Substitutions in a nanobody modeled against hydroxyacylglutathione hydrolase

The target was a hydroxyacylglutathione hydrolase from Gammaproteobacteria.

Target sequence: MYQLTTIPALETNYIWLLTNDKQQTVIVDPSTAKPVIDYLSRHSLKPVAILLTHHHDDHTAGVAELVKAYPEILVFGSATIQQKLQLPVHTVHESDKVQLENFDFQVIETPGHTLDHVVYYQAPYLFCGDTLFAGGCGRIFEGTHEQMFNSLKKLYQLPNQTLICCAHEYTLDNFKFALSVLPDDIDLLAQFEKIKELRKDNKITLPTTLELEKRTNLFLRWDDERIQQKLQITDSEQVFSKLRTMKDRF

Starting nanobody, numbered sequentially along the chain: QVQLQESGGGLVQAGGSLRLSCAASGSISSDYLMGWYRQAPGKEREFVATIYRSGSTNYADSVKGRFTISRDNAKNTVYLQMNSLKPEDTAVYYCAVTNPLNIRSVESVEYWGQGTQVTVSS

Here is the predicted structure of the unmutated complex.
């Protein structure tokens, strides 16, 4: 049906490619162009769209060269991205749909990391940029803790089998923080061992599933009684906010 | 300003074929799609098919496998080849230029043509 491909870029980024049975490909957050162009050419793939989650350079820097190489390619992103890139960008908002061929993405606004952040969902694939990571969530640079909390609550409601296709390889560091808060947690310990083995060999830890993240990601476990007792906080948003502050200082 | 002129409609027996064409005058952004929508008597206007300049296509489920959309970028013309026509395909067919978002909604349409009648007799 669809093939999901990851292309490592820069220090920690992943460029996601989603390819259908007609060899048509959607590119997500291209940090750089050349490895994407090389992959597309080597596999005779036709790029049809670029999906951009937010305006940061490590998610957008490959767009200009890709558009030059593939002039018919469509680019979707926020108005902030449109202004920044000075290229034809189709601006997206909450509940918009990006539909081309048999691709059918729903756009969900997820402010927090940046104000312009969006995610793209086509079941089971969630391209969530820097909002949700394996074992963590994005730092809050432009938004508020309340915004990020509400954004994560939207993603929490997706089906459990959802594949979390986030933009950075932060999993090992995220689990180190999580274990500093809950050192005896069985799910964290088991997953941490798997992650250590993958990272020892420089292997990707993504995608993960929303089901696994609900068990291991503290930033989704705001109603967990053990965390609430450890922090002496019962309000879910305040639990999230405290954890985010602790991680920023970790 | 964009103007769209449809042609090729008419009366055909069930099982038959028709080819619609739509020529666009004026400047169309390279990002926009051209396509076809239709309105049957007493019903709302509905999506049929769209095509990008790149040749990528979208079809309504009711026409997949029977209808083929194509375009000639040099002539700014889009075609709809309709095969295995059924009486339920009877409608006014409208050429459209659409925003690439929400393409199955008529609200995505920036420019409508005048429409061409297709009647499929049993």
């Amino acid at each position: 049906m669809y093939q999901l491909t990851t292309i490592p870029a820069l220090e920690t980024n992943y460029i996601w490619l989603l390819t259908n049975d007609k060899q048509q490909t959607v590119i997500v957050d291209p940090s750089t162009a050349k490895p994407v162009i090389d992959y597309l050419s080597r596999h005779s793939l036709k790029p049809v769209a670029i999906l951009l989650t937010h305006h940061h350079d490590d998610h957008t820097a490959g767009v200009a060269e890709l558009v030059k190489a593939y002039p018919e390619i469509l680019v979707f992103g926020s108005a902030t991205i449109q202004q920044k890139l000075q290229l034809p960008v189709h601006t997206v908002h909450e509940s918009d749909k990006v539909q081309l061929e048999n691709f059918d993405f729903q756009v969900i606004e997820t402010p927090g990391h940046t104000l312009d952040h969006v995610v793209y969902y086509q079941a089971p694939y969630l391209f969530c940029g820097d909002t949700l990571f394996a074992g963590g969530c994005g730092r809050i640079f432009e938004g508020t803790h309340e915004q990020m909390f509400n954004s994560l609550k939207k993603l929490y409601q997706l089906p459990n089998q959802t594949l979390i296709c986030c933009a950075h390889e932060y999993t090992l560091d995220n689990f180190k923080f999580a274990l500093s808060v809950l050192p005896d947690d069985i799910d964290l310990l088991a997953q941490f061992e798997k992650i250590k083995e993958l990272r020892k060999d420089n292997k990707i830890t993504l995608p993960t599933t929303l089901e696994l993240e609900k068990r291991t990601n503290l930033f989704l476990r705001w109603d967990d009684e053990r965390i609430q007792q450890k922090l002496q906080i019962t309000d879910s948003e305040q639990v999230f906010s405290k954890l985010r502050t602790m991680k920023d200082r970790f | 300003q964009v103007q769209l002129q449809e042609s090729g409609g008419g009366l055909v027996q069930a099982g038959g074929s028709l080819r619609l064409s739509c020529a666009a005058s004026g400047s169309i952004s390279s990002d926009y799609l051209m396509g076809w929508y239709r309105q049957a008597p007493g019903k709302e206007r509905e999506f049929v098919a769209t095509i990008y300049r790149s040749g990528s296509t979208n079809y309504a489920d009711s026409v997949k496998g029977r209808f083929t959309i194509s375009r000639d970028n040099a002539k700014n013309t889009v075609y709809l080849q309709m095969n295995s026509l059924k009486p339920e395909d009877t409608a006014v067919y409208y050429c459209a230029v659409t925003n690439p978002l929400n393409i199955r909604s008529v609200e995505s349409v920036e420019y409508w043509g005048q429409g061409t009648q297709v009647t499929v007799s049993s």

All structures and binding outcomes below were computed predictions, not measurements.

With S29N and Y52H installed, the nanobody was predicted to be a better binder than the starting design. Position 29, in CDR1, made no steady contact as either serine or asparagine. In CDR2, Y52 had packed against target L74 and L100 and hydrogen-bonded to the backbone of target Q99, whereas the smaller histidine lay against target E72 and L74. Elsewhere, binder D31 reached target L74, binder R53 met target E72, and the backbone of binder R104 bonded to target Q99. These additions may have outweighed the lost tyrosine contacts, although neither substitution was tested alone. The variant became the running best.

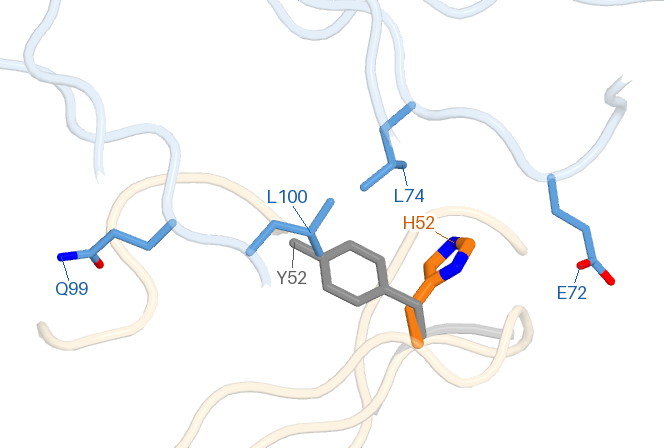
Y52H near target E72, L74, Q99 and L100, with the old side chain in gray, the new one in orange and target residues in blue. These views use one predicted model apiece and draw its polar contacts as dashes; the description keeps to bonds found in a majority of the models.

In the model, L101Y appeared to leave the nanobody far worse at binding the target than the running best. Binder L101, in CDR3, had rested on target F76, V92 and V98, a hydrophobic patch well suited to a branched aliphatic side chain. The tyrosine variant could not be placed on the target with confidence, so its contacts were unknown. A longer, rigid ring with a polar hydroxyl may have fitted this patch poorly. Leucine was retained.

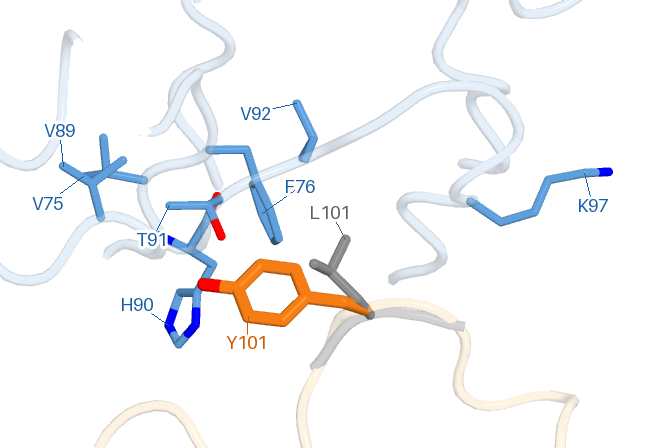
L101Y laid onto the earlier design's pose, near target F76, H90, V92 and K97.

The modeled complex suggested that D31N left binding essentially unchanged from the running best. In CDR1, D31 had packed against target L74 and H90 and formed a side-chain hydrogen bond with H90. Asparagine still lay against H90 but bonded to it through the backbone. Binder Y32 gained contact with the same histidine, while the backbones of binder I103 and R104 lost their bonds to target Q99. The negative charge at position 31 therefore seemed dispensable, and the gains and losses may have canceled. The substitution was not carried forward.

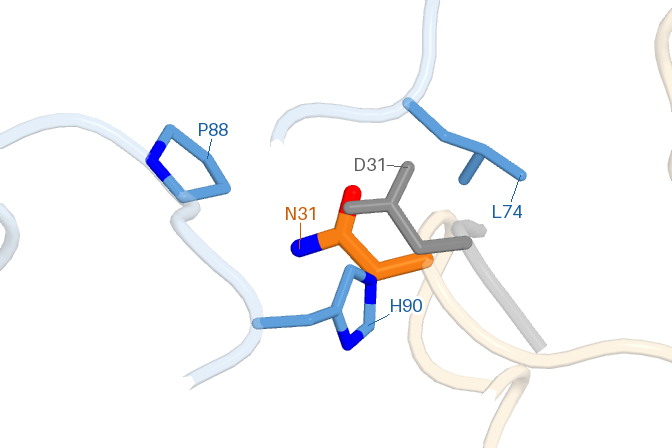
D31N beside target L74, P88 and H90.

Following S54R, the nanobody was predicted to bind far more weakly than the running best. S54, in CDR2, had sat against target E72, with its backbone hydrogen-bonded to target K46. No reliable binding arrangement emerged for the variant. Although arginine can pair with glutamate, in this pose its long, positive side chain may have lacked room or come too close to the lysine. The running best kept its serine.

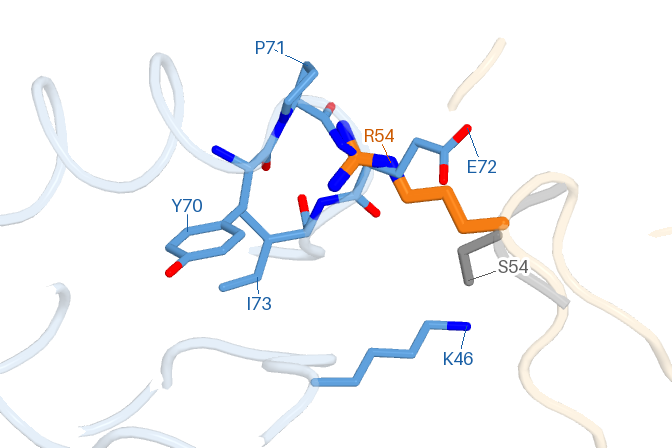
S54R laid onto the earlier design's pose, near target K46, P71 and E72.

The binder bearing N58S and L101Y was predicted to underperform the running best by a wide margin. Binder N58, in CDR2, had hydrogen-bonded to the backbone of target E101, a reach that serine might not match, and binder L101 had covered target F76, V92 and V98. The model again found no convincing pose. Because L101Y alone had produced a similar loss, the result said little about N58S. Neither substitution was kept.

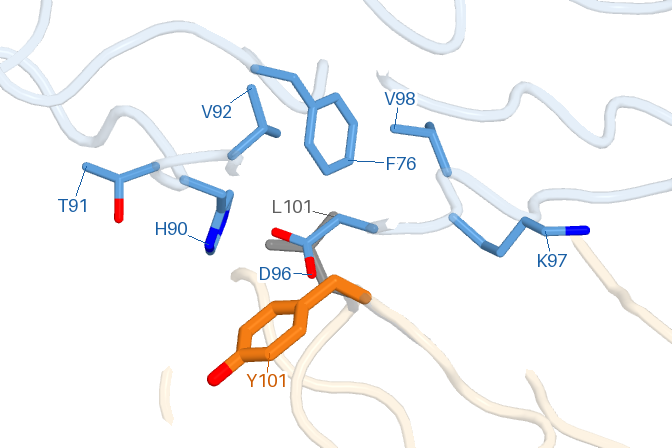
L101Y laid onto the earlier design's pose, among target F76, V92, D96 and V98.

It seemed from the prediction that D31R with I103R left affinity far below that of the running best. D31 had engaged target L74 and H90, while I103, in CDR3, had packed against target Q99 and bonded to it through the backbone. The variant's position on the target was uncertain. Long, cationic side chains replacing a short acid and a hydrophobic residue could have disturbed either site, and their effects could not be separated. The pair was discarded.

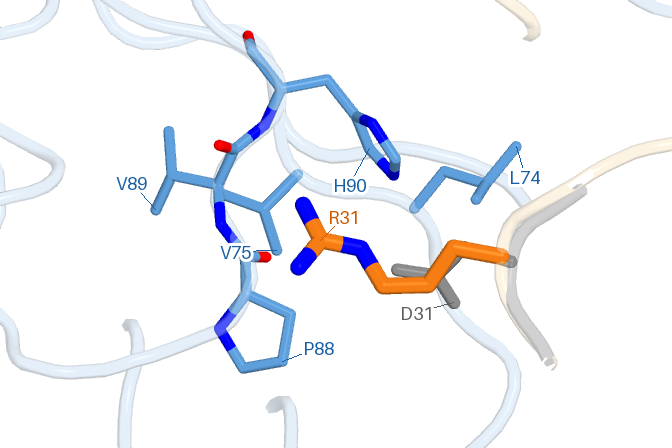
D31R laid onto the earlier design's pose, near target L74, P88 and H90.

With N58E and L101F installed, the nanobody was expected to be a far poorer binder than the running best. The substitutions replaced the amide that had bonded to the backbone of target E101 and the leucine on target F76, V92 and V98. No dependable complex was obtained. Phenylalanine lacks tyrosine's hydroxyl, so the result was compatible with ring size or shape being the difficulty at binder position 101. However, glutamate cannot donate a hydrogen bond as asparagine does and might have repelled target E101, so N58E could also have been responsible. The running best was unchanged.

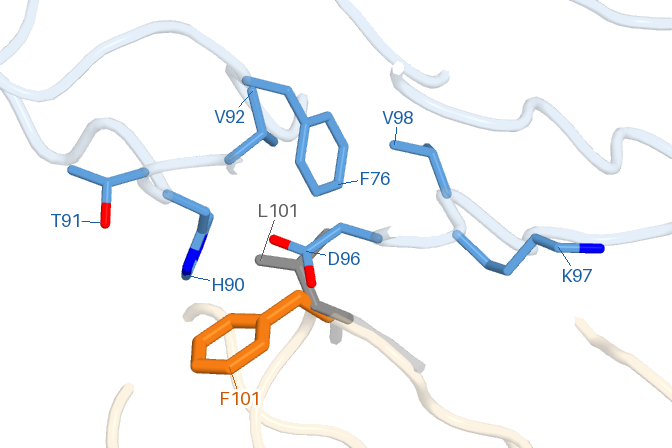
L101F laid onto the earlier design's pose, among target F76, H90, V92 and V98.

In the model, D31S with N102S appeared to make the nanobody much worse at binding than the running best. Besides replacing the aspartate on target L74 and H90, this variant shortened a well-connected CDR3 residue. Binder N102 had used its side chain to bond with target D96 and the backbone of target K97, and its own backbone had also paired with that of K97. The variant yielded no trustworthy pose. Serine was plausibly too short to maintain the side-chain network, although a contribution from D31S could not be excluded. Neither substitution was adopted.

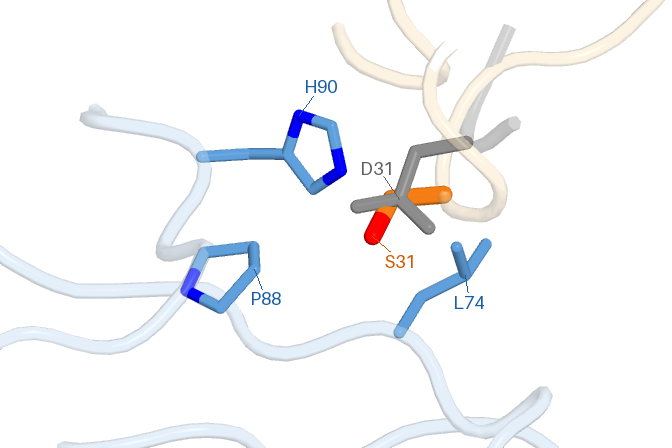
D31S beside target L74, P88 and H90.

The modeled complex suggested that D31L with P100S greatly loosened binding relative to the running best. Both original residues had contacted target H90, binder D31 through packing and a hydrogen bond, and binder P100, in CDR3, through packing. The model could not settle on a placement for the variant. Leucine removed a polar side chain, and serine removed a ring that both supplies nonpolar surface and stiffens the loop, but which change mattered more remained unresolved. Both were set aside.

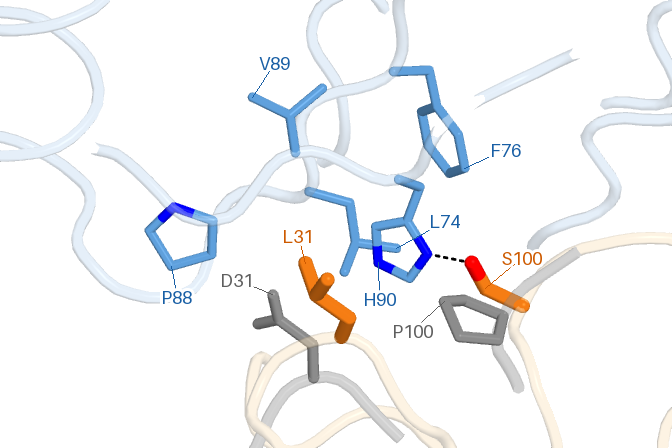
D31L and P100S near target L74, F76 and H90.

Following T57G, the nanobody was predicted to bind more weakly than the running best. T57, in CDR2, had held target E101 through its hydroxyl and its backbone, including a backbone-to-backbone pairing. Glycine preserved only the bond from its backbone to the glutamate side chain, and binder R104 lost its backbone bond to target Q99. Removal of the hydroxyl, together with greater backbone freedom, probably loosened this edge of the interface. Threonine was retained.

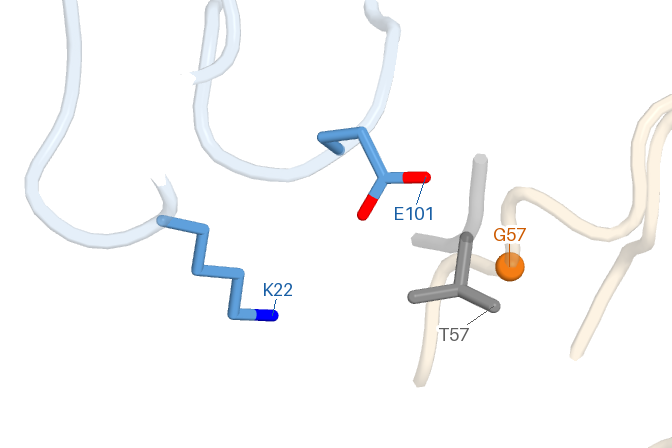
T57G near target K22 and E101.

The binder bearing S54P underperformed the running best in the prediction. Proline still lay against target E72, but the backbone bond that serine had made to target K46 disappeared. Binder Y32 gained contact with target H90, while binder R104 lost its backbone bond to target Q99. The proline ring may have constrained CDR2 in a shape less suited to reaching K46. The substitution was not kept.

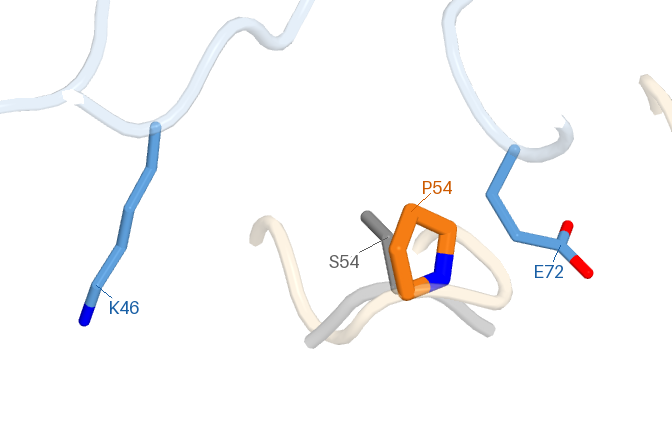
S54P beside target K46 and E72.

It seemed that S56K left predicted affinity about where it was in the running best. S56, in CDR2, had packed against target L100 and E101. Lysine instead hydrogen-bonded to the backbone of E101, with no salt bridge despite the opposite charges, and the nanobody shifted on the target. Binder H52 and S54 gained contacts with target E101, and binder S30 bonded to target E72. In exchange, binder D31 left target H90 and binder H52 left target E72. One set of contacts had apparently been traded for a comparable one, and the running best stood.

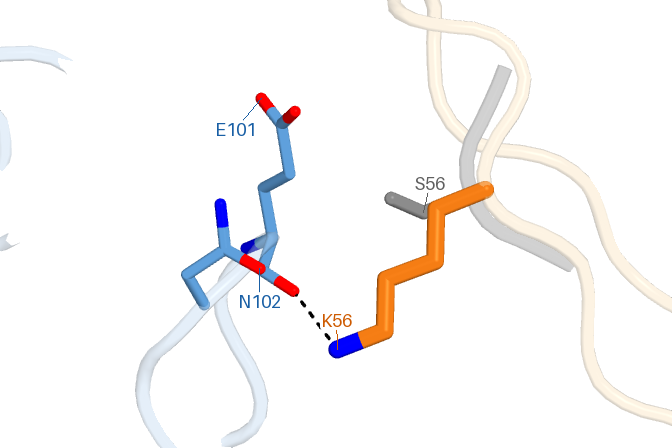
S56K near target E101 and N102, with the old binder laid onto the new pose.

With D31W and T57R installed, the nanobody was predicted to be a poorer binder than the running best. Tryptophan packed against target P88 and H90 but gave up the aspartate's hydrogen bond to H90 and its contact with target L74. Arginine preserved the backbone bonds to target E101 without replacing the bond from the threonine hydroxyl. Binder P100 gained contact with target F76, and binder R104 lost its backbone bond to target Q99. As with T57G, the missing hydroxyl may have contributed, but the effect of D31W was not isolated. The pair was not carried forward.

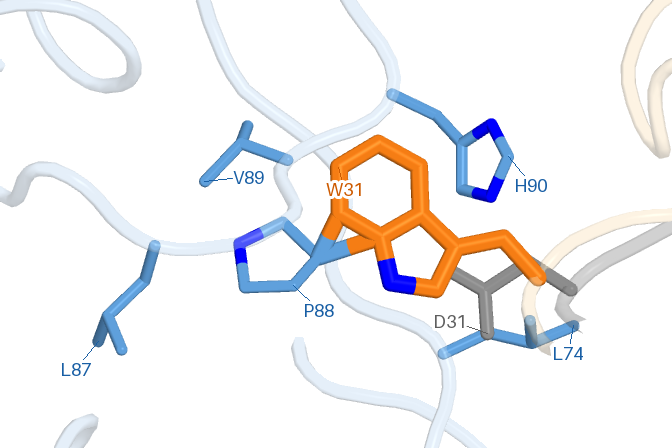
D31W near target L74, P88 and H90.

In the model, D31Y with H52Y appeared to leave the nanobody far better at binding than the running best. The pose shifted, and Y31 made no steady contact in place of the aspartate's hold on target L74 and H90. At position 52, the restored tyrosine exchanged the histidine's contacts with target E72 and L74 for packing on target L100 and E101 and a hydrogen bond to the backbone of target Q99. Binder Y32 settled against target L74 and L100 and bonded to the backbone of target E101. Binder R53 lost its packing on target E72, and binder S54 left target K46 and E72.

Tyrosines offer broad nonpolar faces and hydrogen-bonding tips, which plausibly suited this mixture of leucines and exposed backbone. The gain may thus have come from the new seating of Y32 and Y52, although it could not be assigned to either substitution alone. This variant became the running best.

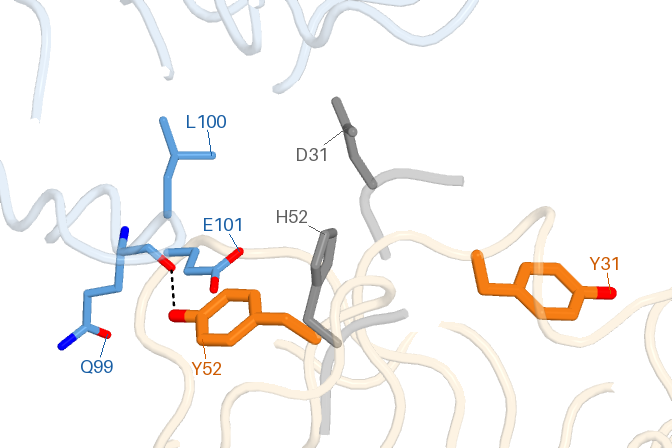
H52Y, made together with D31Y, near target Q99, L100 and E101, with the old binder laid onto the new pose.

The modeled complex suggested that S54R, made in this new background, tightened binding relative to the running best. S54 had by then been hydrogen-bonding to target E101. Arginine packed against target K22 and E101 and bonded to E101 through its backbone. Binder N29 and S30 gained hydrogen bonds with target E72, while binder R53 lost a salt bridge to that residue and binder Y32 lost its contacts with target L100 and E101. The same substitution had been strongly unfavorable in the earlier pose, so the shift had probably moved position 54 to where a long side chain could lie along the surface. No salt bridge from R54 appeared to support a simple charge explanation. The substitution was kept.

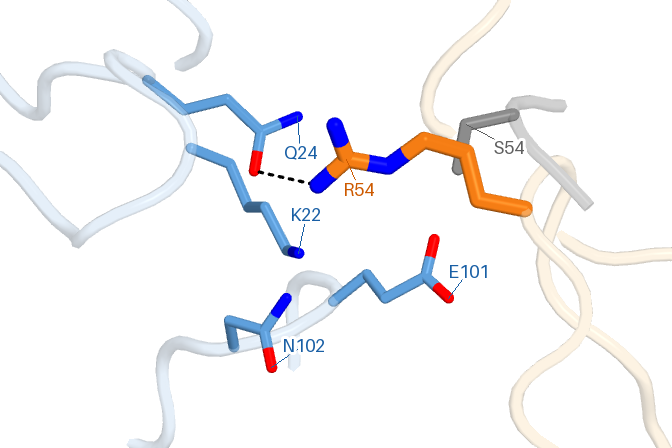
S54R near target K22, Q24, E101 and N102.

This variant was the best design overall, with a confidently modeled interface and far stronger predicted binding than the starting nanobody. It carried S29N, D31Y and S54R, with position 52 returned to its original tyrosine.

Final sequence: QVQLQESGGGLVQAGGSLRLSCAASGSINSYYLMGWYRQAPGKEREFVATIYRRGSTNYADSVKGRFTISRDNAKNTVYLQMNSLKPEDTAVYYCAVTNPLNIRSVESVEYWGQGTQVTVSS

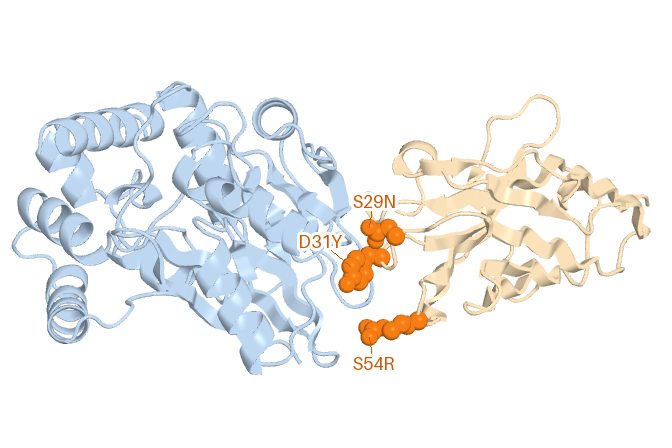
The final complex, with the target in pale blue, the binder in pale orange and side chains that differ from the start as orange spheres.

Taken together, the predictions favored a binder that covered the hydrophobic surface around target L74, F76, V92 and L100 while hydrogen-bonding along the adjacent stretch from D96 to E101. In CDR3, this meant a compact proline at binder position 100 on target L74, F76 and L100, and leucine at 101 against target V92 and D96. It also meant an asparagine amide at 102 for target D96 and K97, and isoleucine at 103 against target Q99. In CDR1, the final pose placed small polar residues at 29 and 30 by target E72, Y31 on target V48, E72 and L74, and Y32 on target L74 and H90. In CDR2, it placed Y52 along target Q99 to E101, with R54 and the small, polar S56 engaging target E101.

The predictions disfavored tyrosine at binder position 101 and, in the earlier pose, glycine at 57 and proline or arginine at 54. Phenylalanine at 101, serine at 100 or 102, arginine at 57 or 103 and replacement of N58 were also suspect, although each appeared only alongside another substitution. Added positive charge near the target's glutamates gave no dependable predicted benefit, and arginine at 54 was favored only once the nanobody had changed its seating.